# An antibody Fv against a bacterial putative virulence-associated protein

A tyrosine, set between a glycine and a proline in a loop, marked the site on the target, a bacterial putative virulence-associated protein. Nearby helices offered a mix of charged and nonpolar side chains. Every structure and outcome described here was computed, and however plausible, none was measured.

Target sequence: MTTRILDTDTLSEILKGRNAQVVARARDYGAQAGRFTITAVTVLEVVSGWQRVGRAEKVQQFLELLSNFEILPLDTQVSEVAGRIEGDLVRTGQPIGRGDVMIAGIAVFHGFPLVTGNTAHYERVQSLGYPLQLDNWKRV

Starting design: VH: EVQLVQSGAEVKKPGESLKISCKGSGYSFTDYSMHWVRQAPGQRLEWMGSINTSNGKPAYNQKFKDRFVFSLDTSVSTAYLQISSLKAEDTAVYYCARLGPGLRLYWGQGTTVTVSS VL: DIQMTQSPSSVSASVGDRVTITCSASQGISFFINWYQQKPGKAPKLLIYHASKLESGVPSRFSGSGSGTDFTLTISSLQPEDFATYYCQYSLRIPGTFGGGTKLEIK

Predicted complex (target, then binder):
């Protein structure tokens, strides 16, 4: 049973339930792992997304689901990893979004695979030599 | 109970090639990169490179970017190290090592390669 | 790339002694260092990760310390089974760099 971190888009796909491939992979993983692992950055992004469009009831529904997740924080040690990744990306002309950098930092620090459909951004992190494994539940 | 089981010892002549296998079990093979480490007799551990097990993309130590090829067969959870144009200096123990949680390496038992004329 | 310099290259000690092995990085690596033990004819075995965290099943006489550039592996009371070579390794980026090793010989 291998812990995997879900990025924000993957979690959103699971909660919406519209992509049959993602739902099937999530069901199989959940049966083995017992619960999903996400980051505090994903909490920020989901809440921000619903707040931006004025859907307070969606924010409340999501917050009520949080007890079902393991939520990895962006603490001091993790923030150092994320900062090193971001600095290297900027120095080499390969910037990615701040949220993606923070999620990558959490994944690298813990050594857990990251489940994402947006592999292009995270491949830039890999190209710098950071040990980041990627999985994509939209693919078989 | 993560296990990495490597293929057996090889005795080869200069100029030949060989392919070492490393089969992973007890974990999802594509979740963690596979690393290759060489140890010549009486020498230090020497990182050769790694392969991303989710997409097959290798990264080589500059010293090993020639004659050494990393590959995978994910259908049997196996990583491979191929060495071509063997030289006497390739005599060593070759380890596979899985990178794991907390950036820890978990090692195979090693494959002894002897290259002699 | 980051170079890891290990010292001493060898040490001879008696059972019960406190043994200290050091590793210096050519630039700051924070806490991203692992320590491995290798017995003759065997694969390396992880002892310590993230500079100071003890791997499961490793005796508590092993400890790690340090941050930045200078790191120490300590064996508080040497046992006969501790005869081995010890390696440090920078873990955060590829290439993962190993130190040159410290051979611990029991008198």
């Amino acid at each position: 049973m291998t812990t995997r971190i879900l990025d924000t888009d993957t979690l959103s796909e699971i909660l919406k339930g519209r992509n049959a491939q993602v739902v099937a992979r999530a069901r199989d993983y959940g049966a083995q792992a017992g619960r999903f692992t996400i980051t505090a950055v994903t909490v920020l992004e989901v809440v921000s997304g619903w707040q931006r469009v004025g859907r307070a009831e969606k924010v409340q529904q999501f917050l009520e689901l949080l007890s079902n997740f393991e939520i990895l924080p962006l603490d001091t040690q993790v923030s150092e990893v994320a900062g090193r990744i971001e600095g290297d990306l900027v120095r080499t002309g390969q910037p990615i979004g701040r949220g993606d950098v923070m999620i990558a930092g959490i994944a690298v620090f813990h050594g857990f695979p990251l489940v994402t459909g947006n592999t292009a951004h995270y491949e830039r992190v890999q190209s710098l030599g950071y040990p980041l494994q990627l999985d994509n539940w939209k693919r078989v | 109970e993560v296990q990495l089981v490597q293929s057996g010892a090889e005795v080869k002549k200069p100029g030949e090639s060989l392919k070492i296998s490393c089969k992973g079990s007890g974990y999802s093979f594509t979740d963690y990169s596979m690393h290759w480490v060489r140890q010549a007799p009486g020498q230090r551990l020497e990182w050769m490179g790694s392969i991303n097990t989710s997409n097959g993309k290798p990264a080589y130590n500059q010293k090993f970017k020639d004659r050494f090829v990393f590959s995978l067969d994910t259908s049997v959870s196996t990583a491979y190290l191929q060495i071509s144009s063997l030289k006497a200096e390739d005599t060593a123990v070759y380890y596979c090592a899985r990178l794991g949680p907390g950036l820890r390496l978990y090692w195979g038992q090693g494959t002894t390669v002897t290259v002699s004329s | 790339d980051i170079q890891m310099t290990q010292s001493p290259s060898s040490v001879s000690a008696s059972v019960g002694d406190r043994v200290t092995i050091t590793c210096s990085a050519s630039q700051g690596i924070s806490f991203f260092i692992n320590w491995y033990q290798q017995k003759p004819g065997k694969a390396p075995k992880l002892l310590i990760y993230h500079a100071s965290k003890l791997e499961s099943g490793v005796p508590s006489r092993f400890s790690g310390s340090g941050s930045g550039t200078d790191f120490t592996l300590t064996i508080s009371s040497l046992q006969p089974e501790d005869f081995a070579t010890y390696y440090c390794q920078y873990s955060l980026r590829i290439p993962g760099t190993f130190g040159g090793g410290t051979k611990l010989e029991i008198k």

Numbering runs sequentially along each chain, without an antibody scheme. Binder residues carry a VH or VL label, and unlabelled residues belong to the target.

In the starting model, CDR-L3 lay against that tyrosine, Tyr130, while CDR-L1 met the helical residues Gln77, Glu80, Val81 and Phe109. CDR-H3 reached His110 and Pro131, and CDR-H1 covered Thr2, Arg4, Pro113 and Gln133. This design served as the first running best.

## 1. VH D31S + VL R93P

VH D31S + VL R93P was predicted to weaken binding. VH Asp31 had formed a salt bridge with Arg4, and VL Arg93 another with Asp88. Both charges were removed, and proline may also have constrained CDR-L3. The variant could not be placed reliably on the target, so its contacts and each substitution's share of the harm remained unknown.

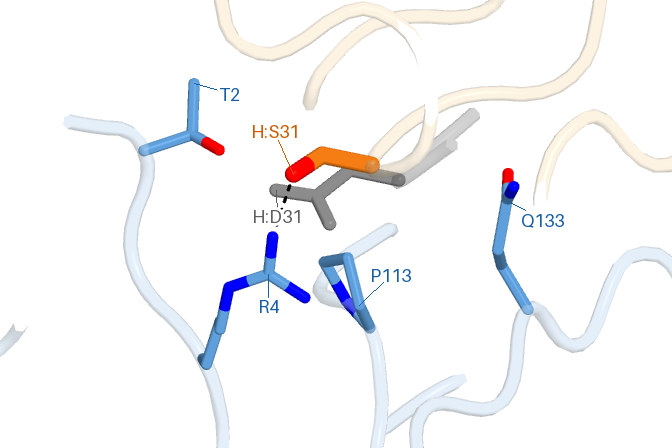
VH D31S, with the old side chain in gray, the new one in orange and target residues Thr2, Arg4, Pro113 and Gln133 in blue. These views use one predicted model apiece and draw its polar contacts as dashes; the text counts only contacts that most of the models share.

## 2. VH G102R + VL F31L

Predicted affinity stayed about the same with VH G102R + VL F31L, and the pair was not kept. In CDR-H3, VH Arg102 preserved the glycine's main-chain hydrogen bond to His110. VL Leu31 still rested on Gln77 but lacked the phenylalanine's contact with Phe109. Elsewhere, VH Ser28 lost its hydrogen bond to Arg4, while VL gained contacts with Val81 and Arg84. Gains and losses may have cancelled.

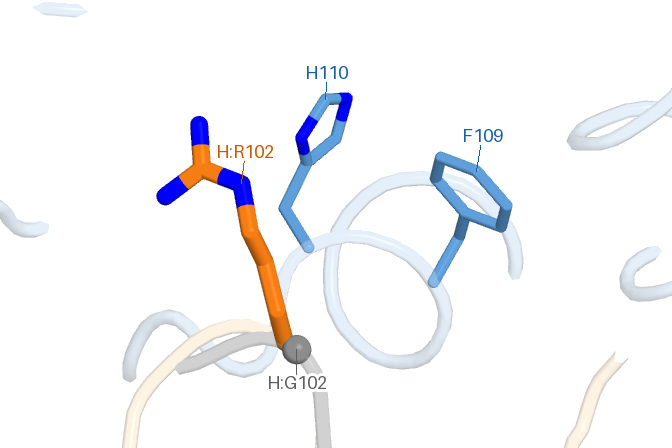
VH G102R beside target residues Phe109 and His110.

## 3. VH D31N

VH D31N alone was predicted to be harmful. Asparagine has nearly the shape of aspartate but no charge to pair with Arg4. Losing that attraction with nothing in return was a plausible cause, although the modelled complex was too uncertain to confirm it.

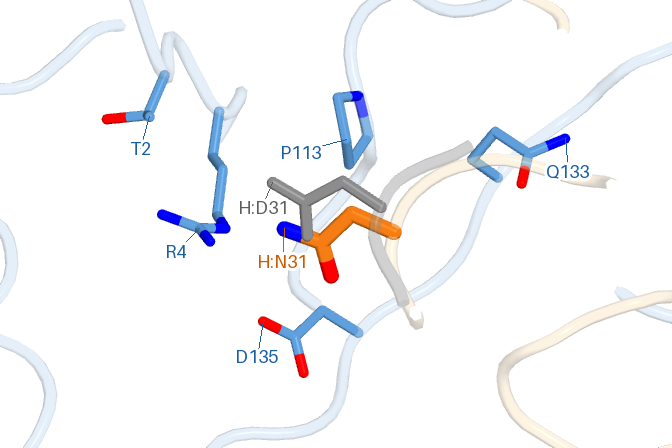
VH D31N among target residues Thr2, Arg4, Pro113, Gln133 and Asp135.

## 4. VH S54T + VL F32W

The variant carrying VH S54T + VL F32W was expected to be a weaker binder. VH Ser54 in CDR-H2 had hydrogen-bonded to the Leu134 backbone, and VL Phe32 in CDR-L1 had sat against Val81 and Phe109. Both substitutions added bulk, so crowding was possible at either position, but no dependable arrangement emerged to show it.

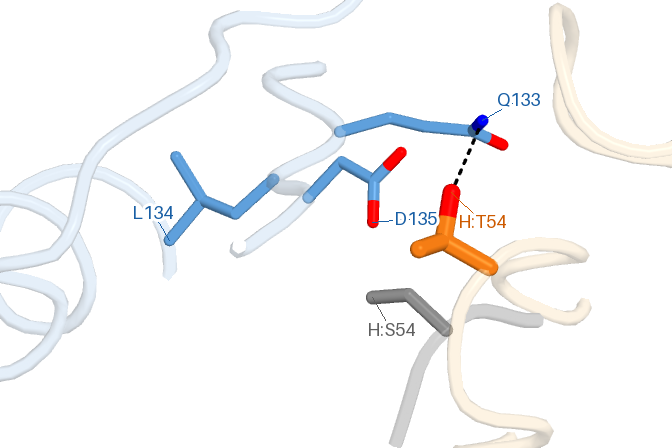
VH S54T next to target residues Gln133, Leu134 and Asp135.

## 5. VH Y32T + VL S30Y

Predicted affinity decreased with VH Y32T + VL S30Y. The ring of VH Tyr32 had covered Thr2 and Pro113, a span that threonine would struggle to match. VL Ser30, a small hydrogen-bond partner for Glu80, became a bulky aromatic. Either change could have hurt, and the new contacts could not be established.

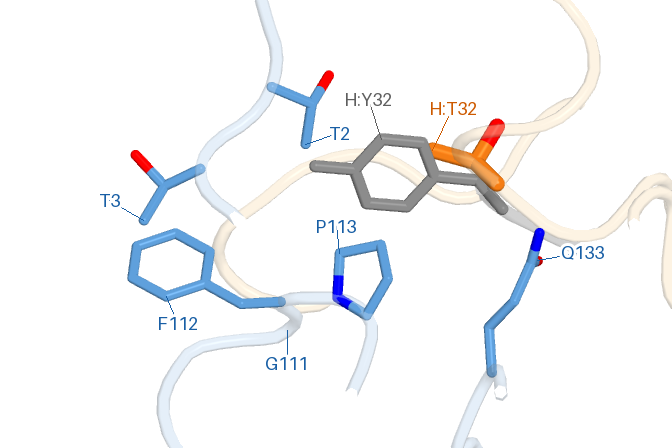
VH Y32T with target residues including Thr2, Pro113 and Gln133.

## 6. VL R93M

VL R93M was predicted to weaken binding. The CDR-L3 arginine had paired with Asp88, hydrogen-bonded to the Leu128 backbone and lain along Gly129 and Tyr130. Methionine offers a long side chain without those polar abilities. No trustworthy placement was found, but the result suggested that positive charge was useful here despite the nearby Arg91.

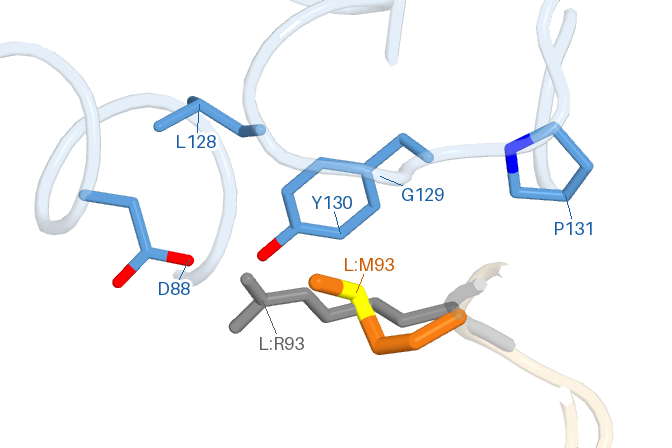
VL R93M near target residues Asp88, Leu128, Gly129 and Tyr130.

## 7. VH S33D

VH S33D was predicted to be harmful. The serine in CDR-H1 had only grazed Gln133, so little direct contact was at stake. A carboxylate can be costly where it sheds water without finding a partner, but the variant's position on the target was uncertain and the cause stayed unresolved.

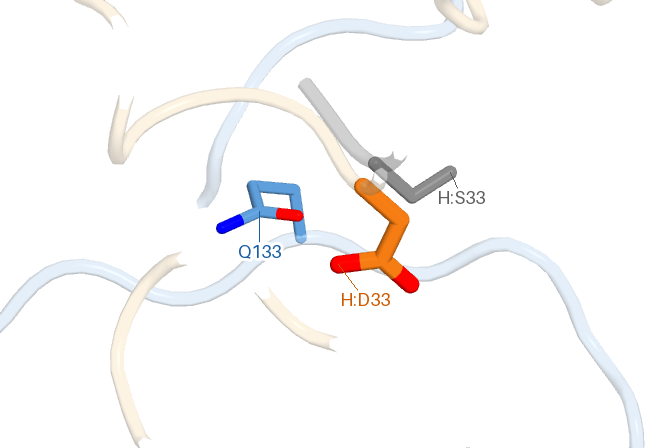
VH S33D beside target residue Gln133.

## 8. VH N55D + VL I94L

Predicted affinity increased with VH N55D + VL I94L, and this variant became the running best. VL Leu94 kept the isoleucine's packing and main-chain hydrogen bond with Gly129. VH Asn55 had brushed Glu123 and Gln126, and aspartate there brought a seemingly unfavorable like charge near Glu123.

Meanwhile, Gln133 gained hydrogen bonds with VH Asn52 and the VH Ser33 backbone, and lost its bond with the VH Asp31 backbone. That rearrangement may have helped, but the substituted residues' own contacts did not explain the gain.

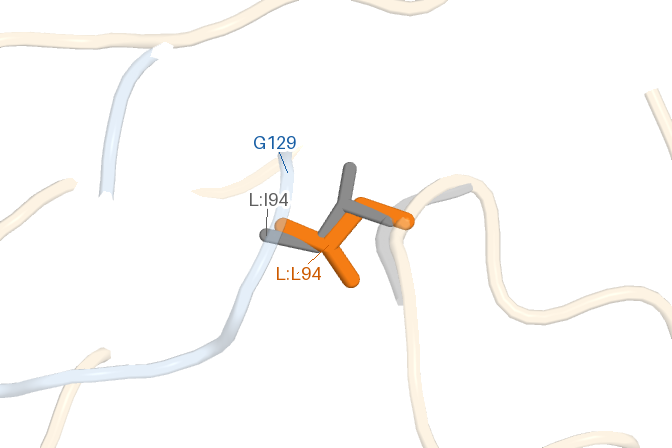
VL I94L against target residue Gly129.

## 9. VH D31I + VL R93K

VH D31I + VL R93K was predicted to strengthen binding, and both were carried forward. VH Ile31 gave up the Arg4 salt bridge and the Thr2 contact, packing instead against Pro113 and Asp135, whose charge it no longer repelled. VL Lys93 retained the Asp88 salt bridge and the contacts with Gly129 and Tyr130, though not the bond to Leu128.

VH Tyr32 settled against Gln133 and VL Phe32 against Arg84, while VH Thr30, VH Asn52 and VH Thr53 lost hydrogen bonds to Gln133. Isoleucine may have repaid the lost charge with nonpolar packing that serine and asparagine could not supply, but its effect was not separated from the lysine's.

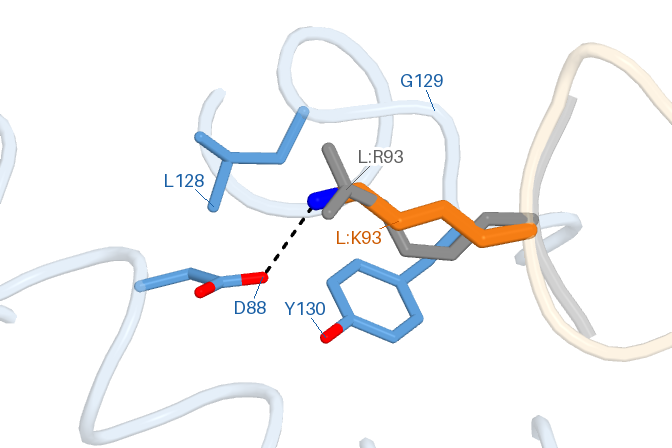
VL R93K with target residues Asp88, Leu128, Gly129 and Tyr130.

## 10. VL I33L

VL I33L was predicted to be harmless but brought no clear gain, so the running best stood. Neither isomer made lasting contact with the target from this CDR-L1 position, consistent with the unchanged outcome.

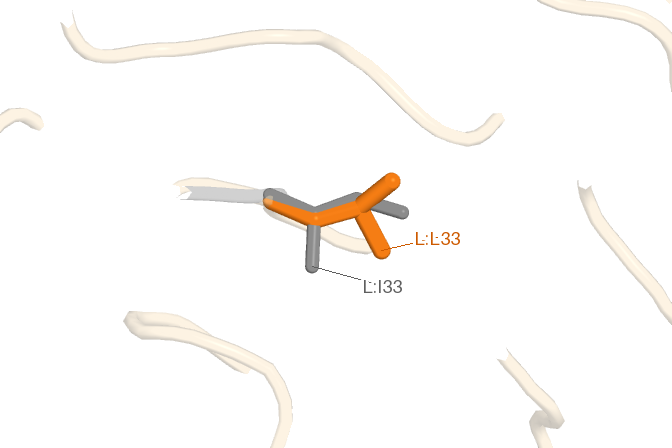
VL I33L, with no target residue close enough to be drawn.

## 11. VL F32E + VL K93I

With VL F32E + VL K93I, the Fv was expected to be a weaker binder. VL Phe32 had packed across Glu80, Val81 and Arg84, whereas glutamate only skimmed Val81 and Phe109. VL Ile93 stayed on Tyr130 but lost Gly129 and the Asp88 salt bridge. Both losses were plausible causes, and the second echoed the methionine trial.

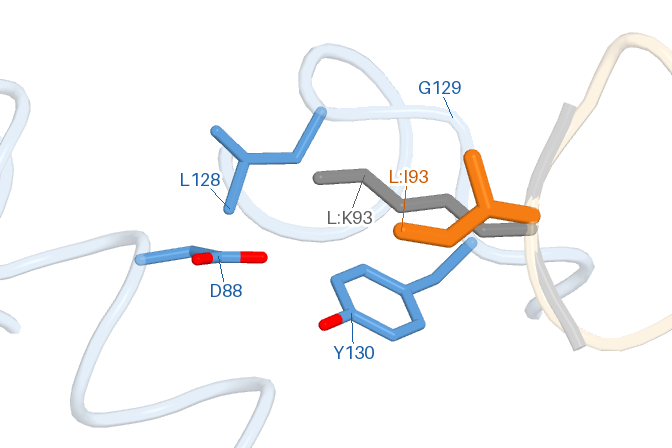
VL K93I near target residues Asp88, Leu128, Gly129 and Tyr130.

## 12. VL F32L + VL L92D

VL F32L + VL L92D was predicted to be harmful. VL Leu32 made only glancing contact with Val81, in place of the ring's broad coverage. VL Leu92 had rested on Val81 and Tyr130, while aspartate scarcely reached Arg84, Tyr130 and Pro131. VL Ser30 also lost its bond to Glu80. VL Phe31 picked up Val81, apparently too little to offset the thinner packing.

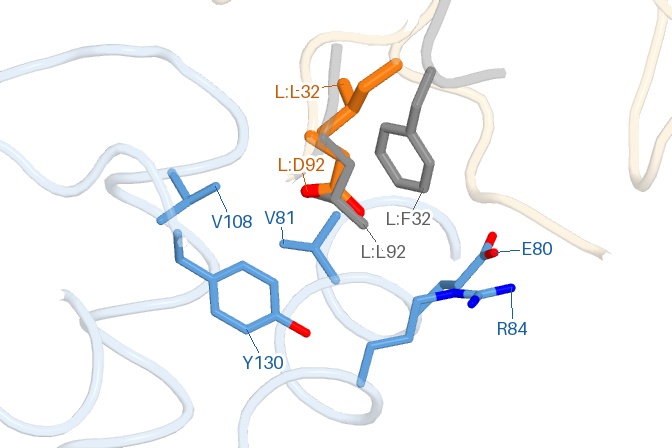
VL L92D and VL F32L with target residues Glu80, Val81, Arg84, Val108 and Tyr130.

## 13. VH Y32R

Predicted affinity decreased with VH Y32R. The tyrosine's packing against Thr2, Pro113 and Gln133 gave way to hydrogen bonds with the Gly111 backbone and, through the arginine's main chain, with Gln133. VH Thr30 and VH Thr53 regained bonds to Gln133, but VH Ile31 left Asp135 and VL Phe32 left Arg84. Added hydrogen bonds seemed a poor exchange for the ring's flat surface.

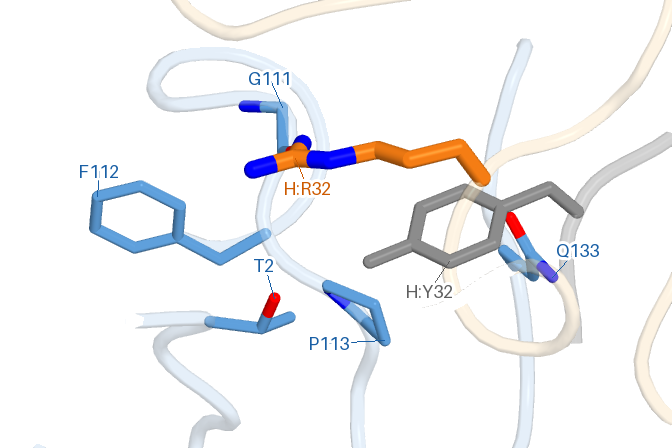
VH Y32R among target residues Thr2, Gly111, Phe112, Pro113 and Gln133.

## 14. VH T30G + VL S30A

VH T30G + VL S30A was predicted to weaken binding. Without a hydroxyl, VL Ala30 could not hydrogen-bond to Glu80. VL Phe32 shifted from Arg84 to Phe109, and the VL Gly28 backbone bonded to Arg84. Neither residue at VH position 30 held a steady target contact. The missing Glu80 bond was the most visible explanation, though glycine might also have loosened CDR-H1.

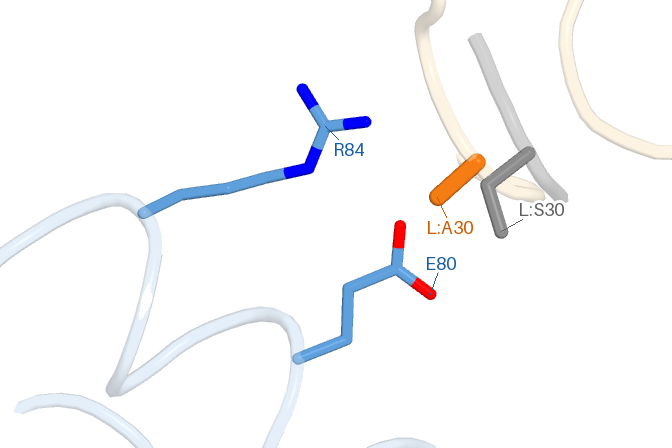
VL S30A beside target residues Glu80 and Arg84.

## 15. VH G102R

On its own, VH G102R was predicted to be helpful, and it joined the running best. The main-chain hydrogen bond to His110 persisted and VH Pro101 lost contact with Phe112, so the contacts did not explain the gain. Replacing glycine may have steadied CDR-H3. In trial 2, either VL F31L or the different background could have hidden such a benefit.

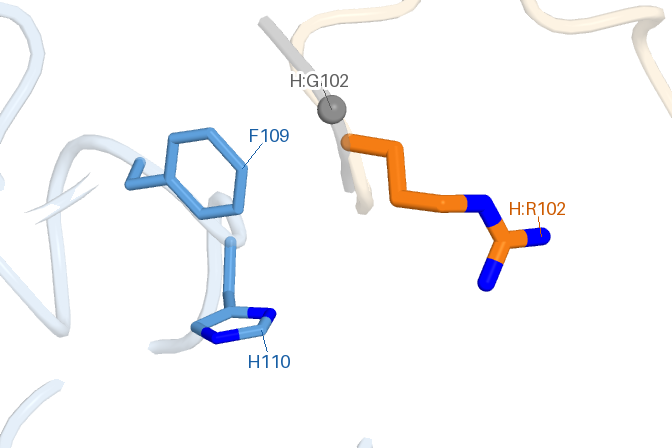
VH G102R with target residues Phe109 and His110.

## 16. VH L99D

The VH L99D variant was expected to be a stronger binder and became the running best. In CDR-H3, the leucine's packing against Pro131 was exchanged for a hydrogen bond from aspartate to Gln133. VL Leu92 also shifted from Val81 to Arg84. A carboxylate is a good acceptor for a glutamine amide, which may have outweighed the lost nonpolar contact.

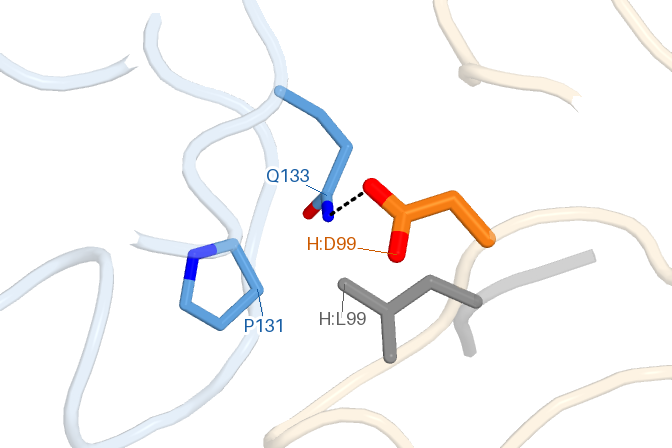
VH L99D next to target residues Pro131 and Gln133.

## 17. VL L92F

Predicted affinity decreased sharply with VL L92F, which was not kept. Phenylalanine retained the leucine's contacts with Arg84 and Tyr130 and added Val81, so lost contacts could not account for the large drop. The bigger, more rigid ring may have strained the fit between the target's helix and loop.

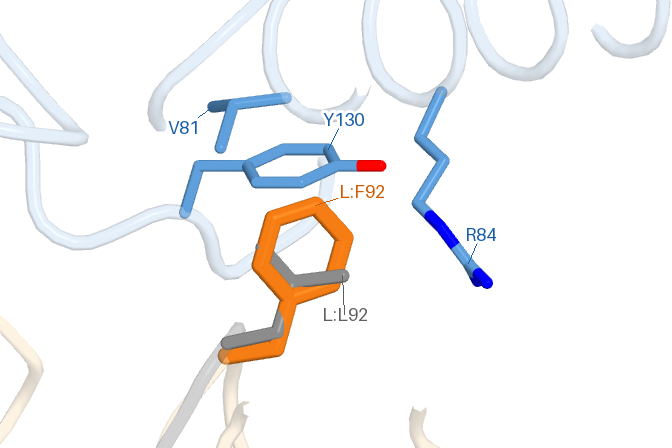
VL L92F among target residues Val81, Arg84 and Tyr130.

## The resulting design

The overall best came from trial 16 and carried VH D31I + N55D + L99D + G102R and VL R93K + I94L. It was expected to be a far stronger binder than the starting design, although its interface was modelled with only moderate confidence.

Final design: VH: EVQLVQSGAEVKKPGESLKISCKGSGYSFTIYSMHWVRQAPGQRLEWMGSINTSDGKPAYNQKFKDRFVFSLDTSVSTAYLQISSLKAEDTAVYYCARDGPRLRLYWGQGTTVTVSS VL: DIQMTQSPSSVSASVGDRVTITCSASQGISFFINWYQQKPGKAPKLLIYHASKLESGVPSRFSGSGSGTDFTLTISSLQPEDFATYYCQYSLKLPGTFGGGTKLEIK

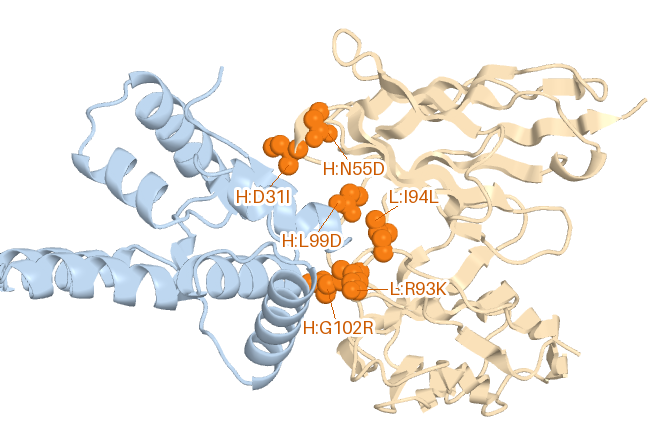
The whole final complex, with the target in pale blue, the binder in pale orange and the side chains changed from the start as orange spheres.

## What the predictions favored

Around Tyr130, the predictions favored a positive side chain at VL 93 to pair with Asp88, and every variant lacking one fared worse. Leucine suited VL 92, where phenylalanine was the clearest thing to avoid and aspartate belonged to a losing pair. VL 94 held Gly129 through packing and a main-chain bond with either leucine or isoleucine.

Along the helices, they favored the small hydroxyl of VL Ser30 for Glu80 and the ring of VL Phe32 across Glu80, Val81 and Arg84, though replacements were tried only in pairs. VL Phe31 and VL His50 covered Phe109.

In VH, they favored an aromatic ring at position 32 over Pro113, aspartate over leucine at 99 facing Gln133, and arginine over glycine at 102, which in the final model bonded to the Phe109 and His110 backbones. VH Ile31 and VH Asp55 came with improvements but were never isolated. Aspartate at VH 33 and small, neutral polar residues at VH 31 were best avoided. Overall, the predictions favored keeping the existing aromatic packing and the Asp88 salt bridge, and did not reward extra bulk or hydrogen bonds for their own sake.